Replacements in an Antibody Fv Against a Bacterial Acylphosphatase

The target was a bacterial acylphosphatase, of which the sequence shown may be a single domain.

Target sequence: MKQVYLLVSGFVQGVGYRAFVRREAEKLGLTGWVRNLSDNRVEVVVQSSDKKTLEKFVKICEKGPFLAEVRDTAIEWQEPSETFSEFEQKPSV

Starting antibody, with heavy (H:) and light (L:) variable domains each numbered sequentially: VH: QVQLKQSGPGLVQPSQSLSITCTVSGFSLSKFNIHWVRQSPGKGLEWLGVIYGNGKKRYNTPFTSRLSINKDNSKSQVFFKMNSLQSNDTAIYYCARGFEPGKNTPAYWGQGTLVTVSA VL: DILLTQSPVILSVSPGERVSFSCRASQSVRMFFHWYQQRTNGSPRLLIKYILQKIDGIPSRFSGSGSGTDFTLSINSVESEDIADYYCQQHNDKPYTFGAGTKLELK

Predicted structure:
Amino acid sequence: MKQVYLLVSGFVQGVGYRAFVRREAEKLGLTGWVRNLSDNRVEVVVQSSDKKTLEKFVKICEKGPFLAEVRDTAIEWQEPSETFSEFEQKPSV
Amino acid sequence: QVQLKQSGPGLVQPSQSLSITCTVSGFSLSKFNIHWVRQSPGKGLEWLGVIYGNGKKRYNTPFTSRLSINKDNSKSQVFFKMNSLQSNDTAIYYCARGFEPGKNTPAYWGQGTLVTVSA
Amino acid sequence: DILLTQSPVILSVSPGERVSFSCRASQSVRMFFHWYQQRTNGSPRLLIKYILQKIDGIPSRFSGSGSGTDFTLSINSVESEDIADYYCQQHNDKPYTFGAGTKLELK
């Protein structure tokens, strides 16, 4: 099991970014969550046993949906300490 | 309430070993990463290593041969051991928890353990 | 190792003044950059994570800014309780590293 944390900046709130991320994660069979931050950024946590699928998902998030403008994406490979059963949109913080 | 309580201060002879127990409450060690950081006049704040919620470990390179971090999730305890101490290992040693599960931003810190290595 | 260089070493100001703390990284730390406060005899206290996200309970007078290699912590009206050492920290690359600190003191 591998885990990636993404922090996404740009014009990424109010443009369908979180719904896009959830949909793409579900298509790839990925679990985790996405949420808006009060500083206009978006953060994502995603898990899979397949590193290649996670790398593909990272590239999808860097592109974003048509209306978004992703200016920067910072990623961190993490050690998973829990298993997620679905991909969730969490409350904004 | 999140707390990290460290075992008391130590006086250590040169070439001896240091052991510190970090006892935690208010969260599960199986979900959070615990970092160890020391603070000395010569080198300031220095990251020593981490034990992850899943039990994996990573040490700062200069310490890999003499540092051992272990934990017992059921006892809510993290064990720090460093061998072959010298006078320049005199420092305050801290354990610190990540902000959220899986996060590596040390956010909740123990009170620190002053370790003095006699000259 | 990523070197974090803080300037100045000491900031001496009057109460109510605006102050800024500078931290420069030897290479990009992207957004994995944080600020800590340490009062005399205290443990480090996380103030701001990921450049600009203020921790709950931190006064509104504190703010963070910057990107990549250049970062700033600001206090828009210094109070006596803000007297402390301030450290920057990165977790973009292991080993995680801290700056040497800036001491804030009152005139």

All structures here were modeled, and the effects on binding were computed from them; none has been tested by experiment.

The first design carried L:R30Y. For binding to the target, L:R30Y was predicted to be strongly detrimental. Residue 30 sits in CDR-L1, where the starting arginine packed on target Ala74 and hydrogen-bonded to the backbone of target Ile75. With tyrosine, the model settled on no dependable arrangement, so no new contacts could be read. Tyrosine lacks arginine's positive charge and long, flexible chain, which may be what this spot missed. The starting antibody remained the running best.

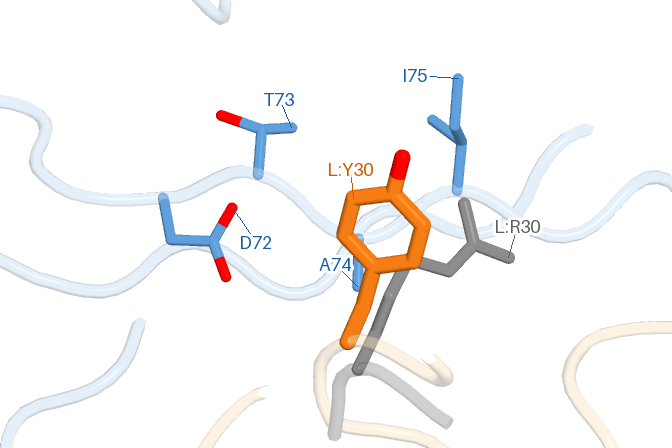
L:R30Y, with the old side chain in gray, the new one in orange and target residues Asp72, Thr73, Ala74 and Ile75 in blue. Each close-up shows one of several predicted models, with close polar atoms joined by dashes; the description keeps to bonds found in a majority of the models.

The next design joined two heavy-chain replacements, H:K56N/K103R. In the H:K56N/K103R variant, the interaction with the target was predicted to be strengthened. In CDR-H2, Lys56 had formed a salt bridge with target Glu79; Asn56 made a hydrogen bond to the same residue. In CDR-H3, Arg103 repeated the contacts of Lys103: packing on target Tyr5, a salt bridge with target Glu43, and an awkward closeness to the like-charged target Arg35. Elsewhere, H:Glu100 no longer lay close to target Glu43, perhaps easing a repulsion between two acids. The gain could not be assigned to either replacement alone. This design became the running best.

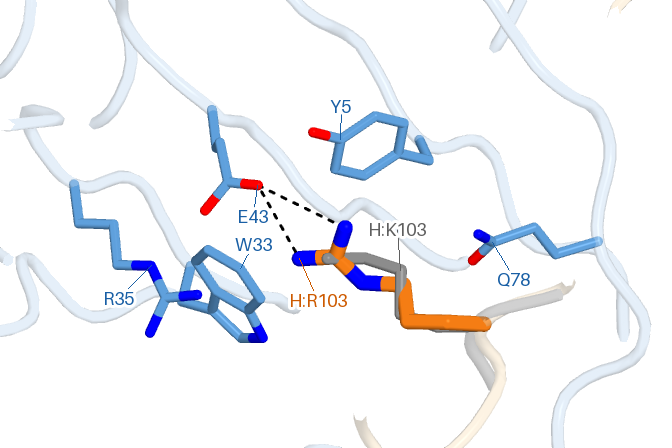
H:K103R, with target residues Tyr5, Trp33, Arg35, Glu43 and Gln78.

Two light-chain replacements followed, L:Y50K/Y96F. Should L:Y50K/Y96F be made, recognition of the target was expected to deteriorate sharply. Tyr50, in CDR-L2, had packed on target Tyr5 and Leu7, while its backbone hydrogen-bonded to target Arg41. Tyr96, in CDR-L3, had only a marginal contact with target Glu76. The modeled complex became too uncertain to show what replaced these contacts. Lysine gives up an aromatic ring and brings a positive charge near target Arg41, a plausible cause, though the pair was not separated. The running best was unchanged.

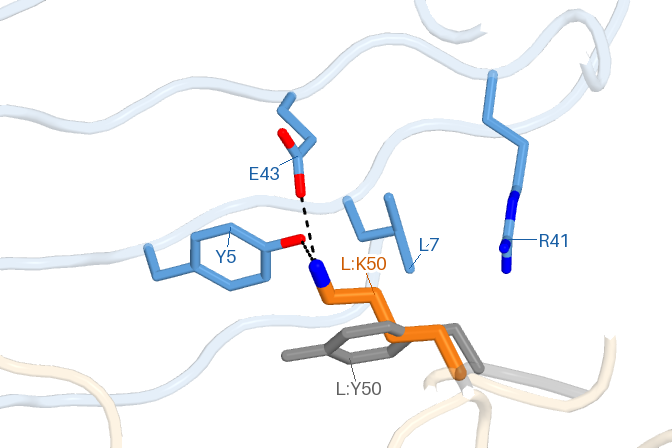
L:Y50K, with target residues Tyr5, Leu7, Arg41 and Glu43.

A single replacement in CDR-H2 came next, H:Y52R. Summary for H:Y52R: a large predicted setback. Tyr52 had packed on target Glu79. An arginine might have been expected to pair with that acid, yet the model gave no trustworthy placement for it. Opposite charge alone apparently did not make up for the lost aromatic ring. The running best stayed in place.

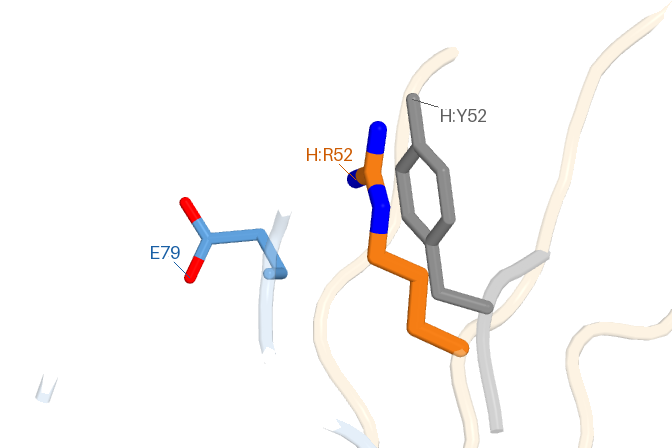
H:Y52R, with target residue Glu79.

The following design carried L:L52N, in CDR-L2. For binding to the target, L:L52N was predicted to be detrimental. Leu52 had packed on target Asp39 and Arg41. Asn52 still packed on Asp39 but met Arg41 through a hydrogen bond instead. L:Met31 gained packing on Arg41, while H:Glu100 again came close to target Glu43. The smaller, polar side chain probably offered less apolar packing than leucine, and the new hydrogen bond did not compensate. The replacement was not kept.

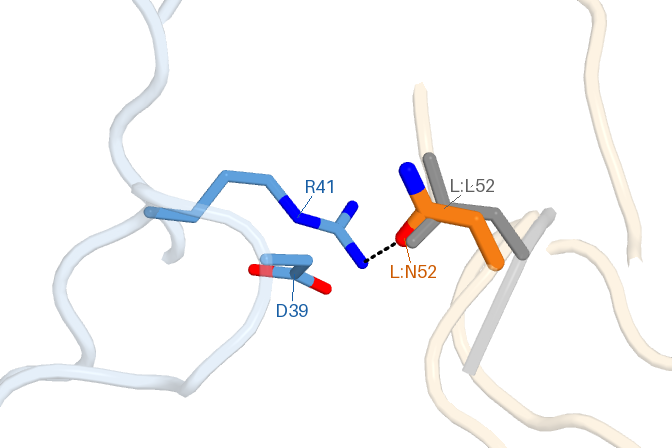
L:L52N, with target residues Asp39 and Arg41.

Position 30 of CDR-L1 was then revisited with L:R30K. In the L:R30K variant, the interaction with the target was predicted to be strengthened. In the running best, Arg30 packed on target Ala74, its earlier hydrogen bond to Ile75 no longer present. Lys30 kept the packing on Ala74, and neighboring L:Met31 gained packing on target Thr73. Lysine preserves the positive charge that tyrosine had removed, but the contacts did not fully explain why it should surpass arginine. This design became the running best.

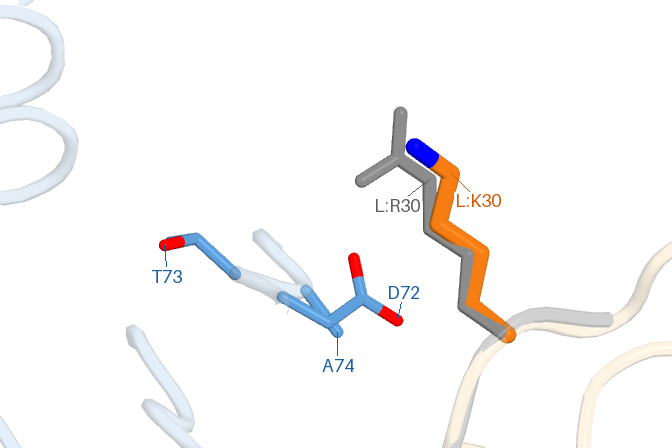
L:R30K, with target residues Asp72, Thr73 and Ala74.

Two heavy-chain replacements were next combined, H:K31R/Y52R. Should H:K31R/Y52R be made, recognition of the target was expected to deteriorate sharply. Lys31, in CDR-H1, had offered a backbone hydrogen bond to target Ser81, and Tyr52 had packed on target Glu79. Neither new side chain could be placed reliably. Since H:Y52R alone had fared as badly, loss of the tyrosine ring was a likely contributor; the effect of H:K31R remained unknown. The running best was retained.

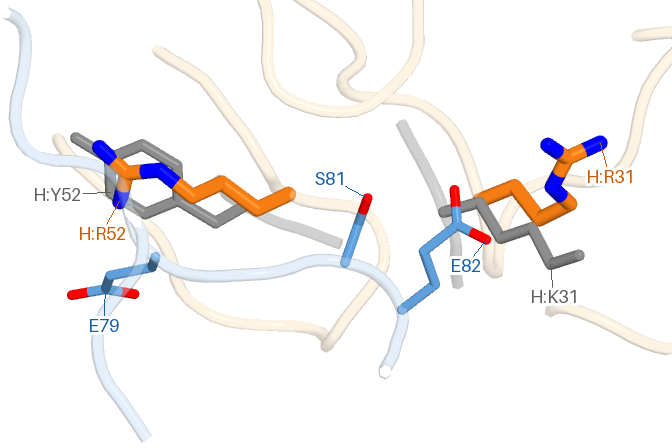
H:K31R and H:Y52R, with target residues Glu79, Ser81 and Glu82.

The next design altered both chains, H:Y52L/L:L52F. Summary for H:Y52L/L:L52F: a large predicted setback. The replacements touched H:Tyr52, packed on target Glu79, and L:Leu52, packed on target Asp39 and Arg41. The modeled interface was again too unsettled to read. Leucine is apolar but lacks tyrosine's ring and hydroxyl, which may have mattered beside Glu79; even so, the design could not say which replacement did the harm. Neither was carried forward.

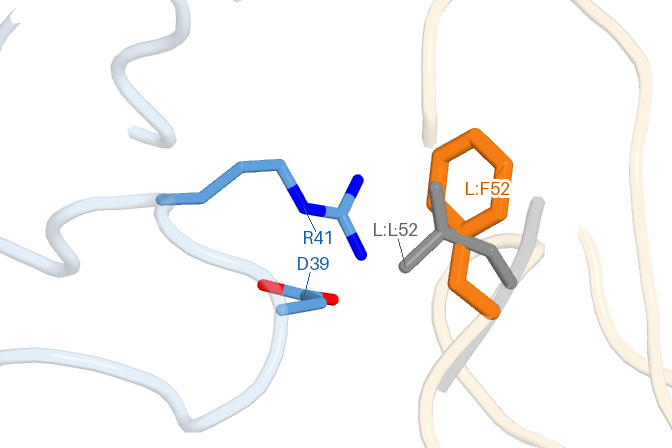
L:L52F, with target residues Asp39 and Arg41.

Light-chain position 52 was then changed alone, in L:L52W. For binding to the target, L:L52W was predicted to be neutral. Trp52 packed on target Asp39 and Arg41, just as Leu52 had. H:Glu100 came close to target Glu43, as it had with asparagine at this position, but here without a predicted penalty. A large apolar surface seemed able to stand in for leucine. With nothing gained, the running best kept its leucine.

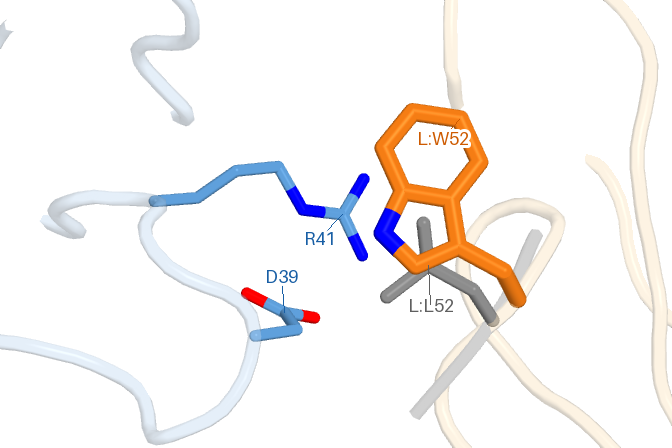
L:L52W, with target residues Asp39 and Arg41.

In CDR-H2, the asparagine introduced earlier was exchanged in H:N56R. In the H:N56R variant, the interaction with the target was predicted to be preserved. Asn56 had both packed on and hydrogen-bonded to target Glu79; Arg56 kept the packing and formed a salt bridge. Either a polar or a positively charged partner appeared to satisfy this acid. Asn56 stayed in the running best.

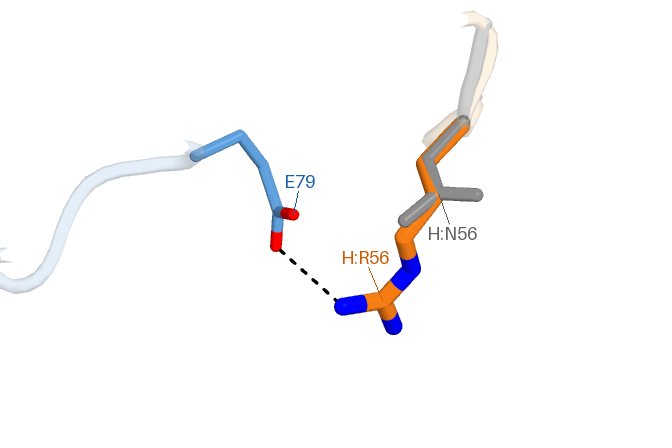
H:N56R, with target residue Glu79.

The next replacement, H:G102F, fell in CDR-H3. Should H:G102F be made, recognition of the target was expected to improve. Gly102, having no side chain, had only slight contact with target Gln78 and Ser81. Phe102 packed on target Tyr5, Trp33 and Val45, and its backbone hydrogen-bonded to Gln78. H:Arg103 gave up its packing on Tyr5. The gain probably came from placing an apolar aromatic ring against a largely apolar, aromatic patch. This design became the running best.

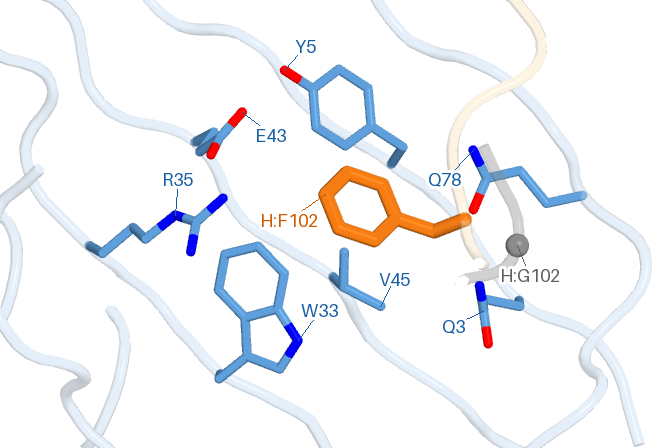
H:G102F, with target residues Gln3, Tyr5, Trp33, Arg35, Glu43, Val45 and Gln78.

Two heavy-chain positions were then changed together, H:Y52N/F102W. Summary for H:Y52N/F102W: a predicted setback. Trp102 reproduced every listed contact of Phe102. Asn52, however, replaced tyrosine's packing on target Glu79 with a hydrogen bond, and H:Asn54 lost its hydrogen bond to the backbone of target Pro80. The contacts therefore pointed toward the loss of Tyr52, without proving that tryptophan was harmless. The running best was left as it was.

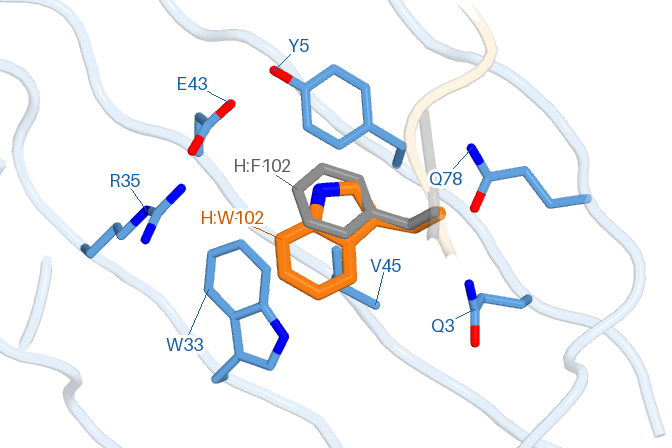
H:F102W, with target residues Gln3, Tyr5, Trp33, Arg35, Glu43, Val45 and Gln78.

The next pair was H:P106I/L:M31D. For binding to the target, H:P106I/L:M31D was predicted to be strongly detrimental. Pro106, in CDR-H3, had no steady contact with the target. Met31, in CDR-L1, had packed on target Leu7, Ser9, Asp72, Thr73 and Ala74. No reliable new arrangement emerged. Aspartate would exchange an apolar side chain for a negative charge near target Asp72, a likely source of trouble, although the proline change was not tested apart. Both replacements were dropped.

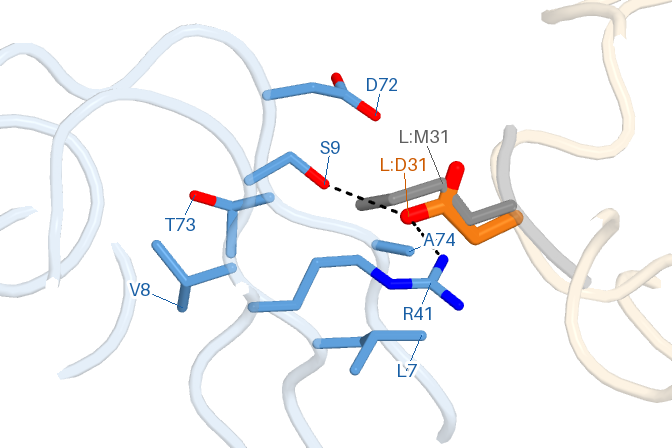
L:M31D, with target residues Leu7, Val8, Ser9, Arg41, Asp72, Thr73 and Ala74.

A small change in CDR-H1 followed, H:S30A. In the H:S30A variant, the interaction with the target was predicted to be preserved. Ser30 had only a glancing contact with target Ser81, and so did Ala30. So little contact left the lost hydroxyl with little to affect. The serine was retained.

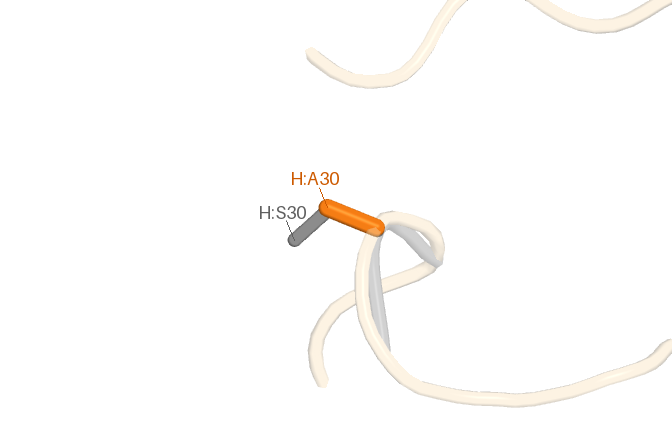
H:S30A, with no target residue close enough to be drawn.

Another design changed both chains, H:Y52F/L:M31D. Should H:Y52F/L:M31D be made, recognition of the target was expected to deteriorate sharply. Phenylalanine keeps tyrosine's ring but loses its hydroxyl beside target Glu79, while aspartate again removed the methionine that packed on Leu7, Ser9, Asp72, Thr73 and Ala74. The model was once more too uncertain to interpret. The charge at L:31 was a reasonable suspect, being common to two failing pairs, but H:Y52F was never judged alone. The running best stood.

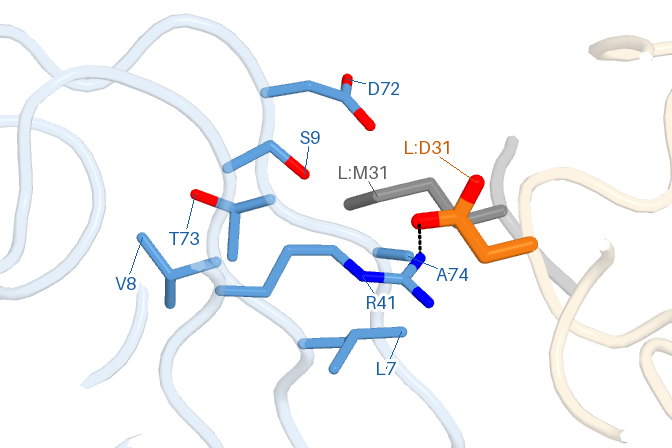
L:M31D, with target residues Leu7, Val8, Ser9, Arg41, Asp72, Thr73 and Ala74.

The overall best was thus the design that combined H:K56N/K103R, L:R30K and H:G102F, predicted to bind far better than the starting antibody.

Final antibody, heavy and light variable domains: VH: QVQLKQSGPGLVQPSQSLSITCTVSGFSLSKFNIHWVRQSPGKGLEWLGVIYGNGNKRYNTPFTSRLSINKDNSKSQVFFKMNSLQSNDTAIYYCARGFEPFRNTPAYWGQGTLVTVSA VL: DILLTQSPVILSVSPGERVSFSCRASQSVKMFFHWYQQRTNGSPRLLIKYILQKIDGIPSRFSGSGSGTDFTLSINSVESEDIADYYCQQHNDKPYTFGAGTKLELK

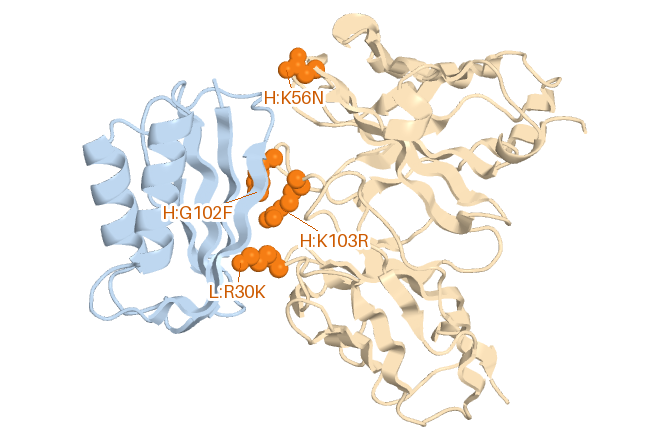
The whole final complex, with the target in pale blue, the binder in pale orange and the side chains that differ from the start as orange spheres.

The predictions favor a binder that matches both the apolar and the charged parts of this target. At H:102, a large aromatic side chain suits target Tyr5, Trp33 and Val45; phenylalanine was supported, and tryptophan remains unresolved. At L:31, an apolar side chain such as methionine is favored, and a negative charge is best avoided near Asp72. At L:52, leucine or tryptophan serves equally well against Asp39 and Arg41, whereas asparagine is weaker. Tyrosine is the safest choice at H:52: arginine failed alone, and leucine, asparagine and phenylalanine appeared only in losing pairs. Tyrosine at L:50 also merits keeping, though lysine was tried only alongside another change. Around the acids, H:56 accepts asparagine or arginine facing Glu79, and a positive side chain at H:103 pairs with Glu43, while H:Glu100 pairs with Arg35. At L:30, lysine is preferred to arginine, and tyrosine is to be avoided.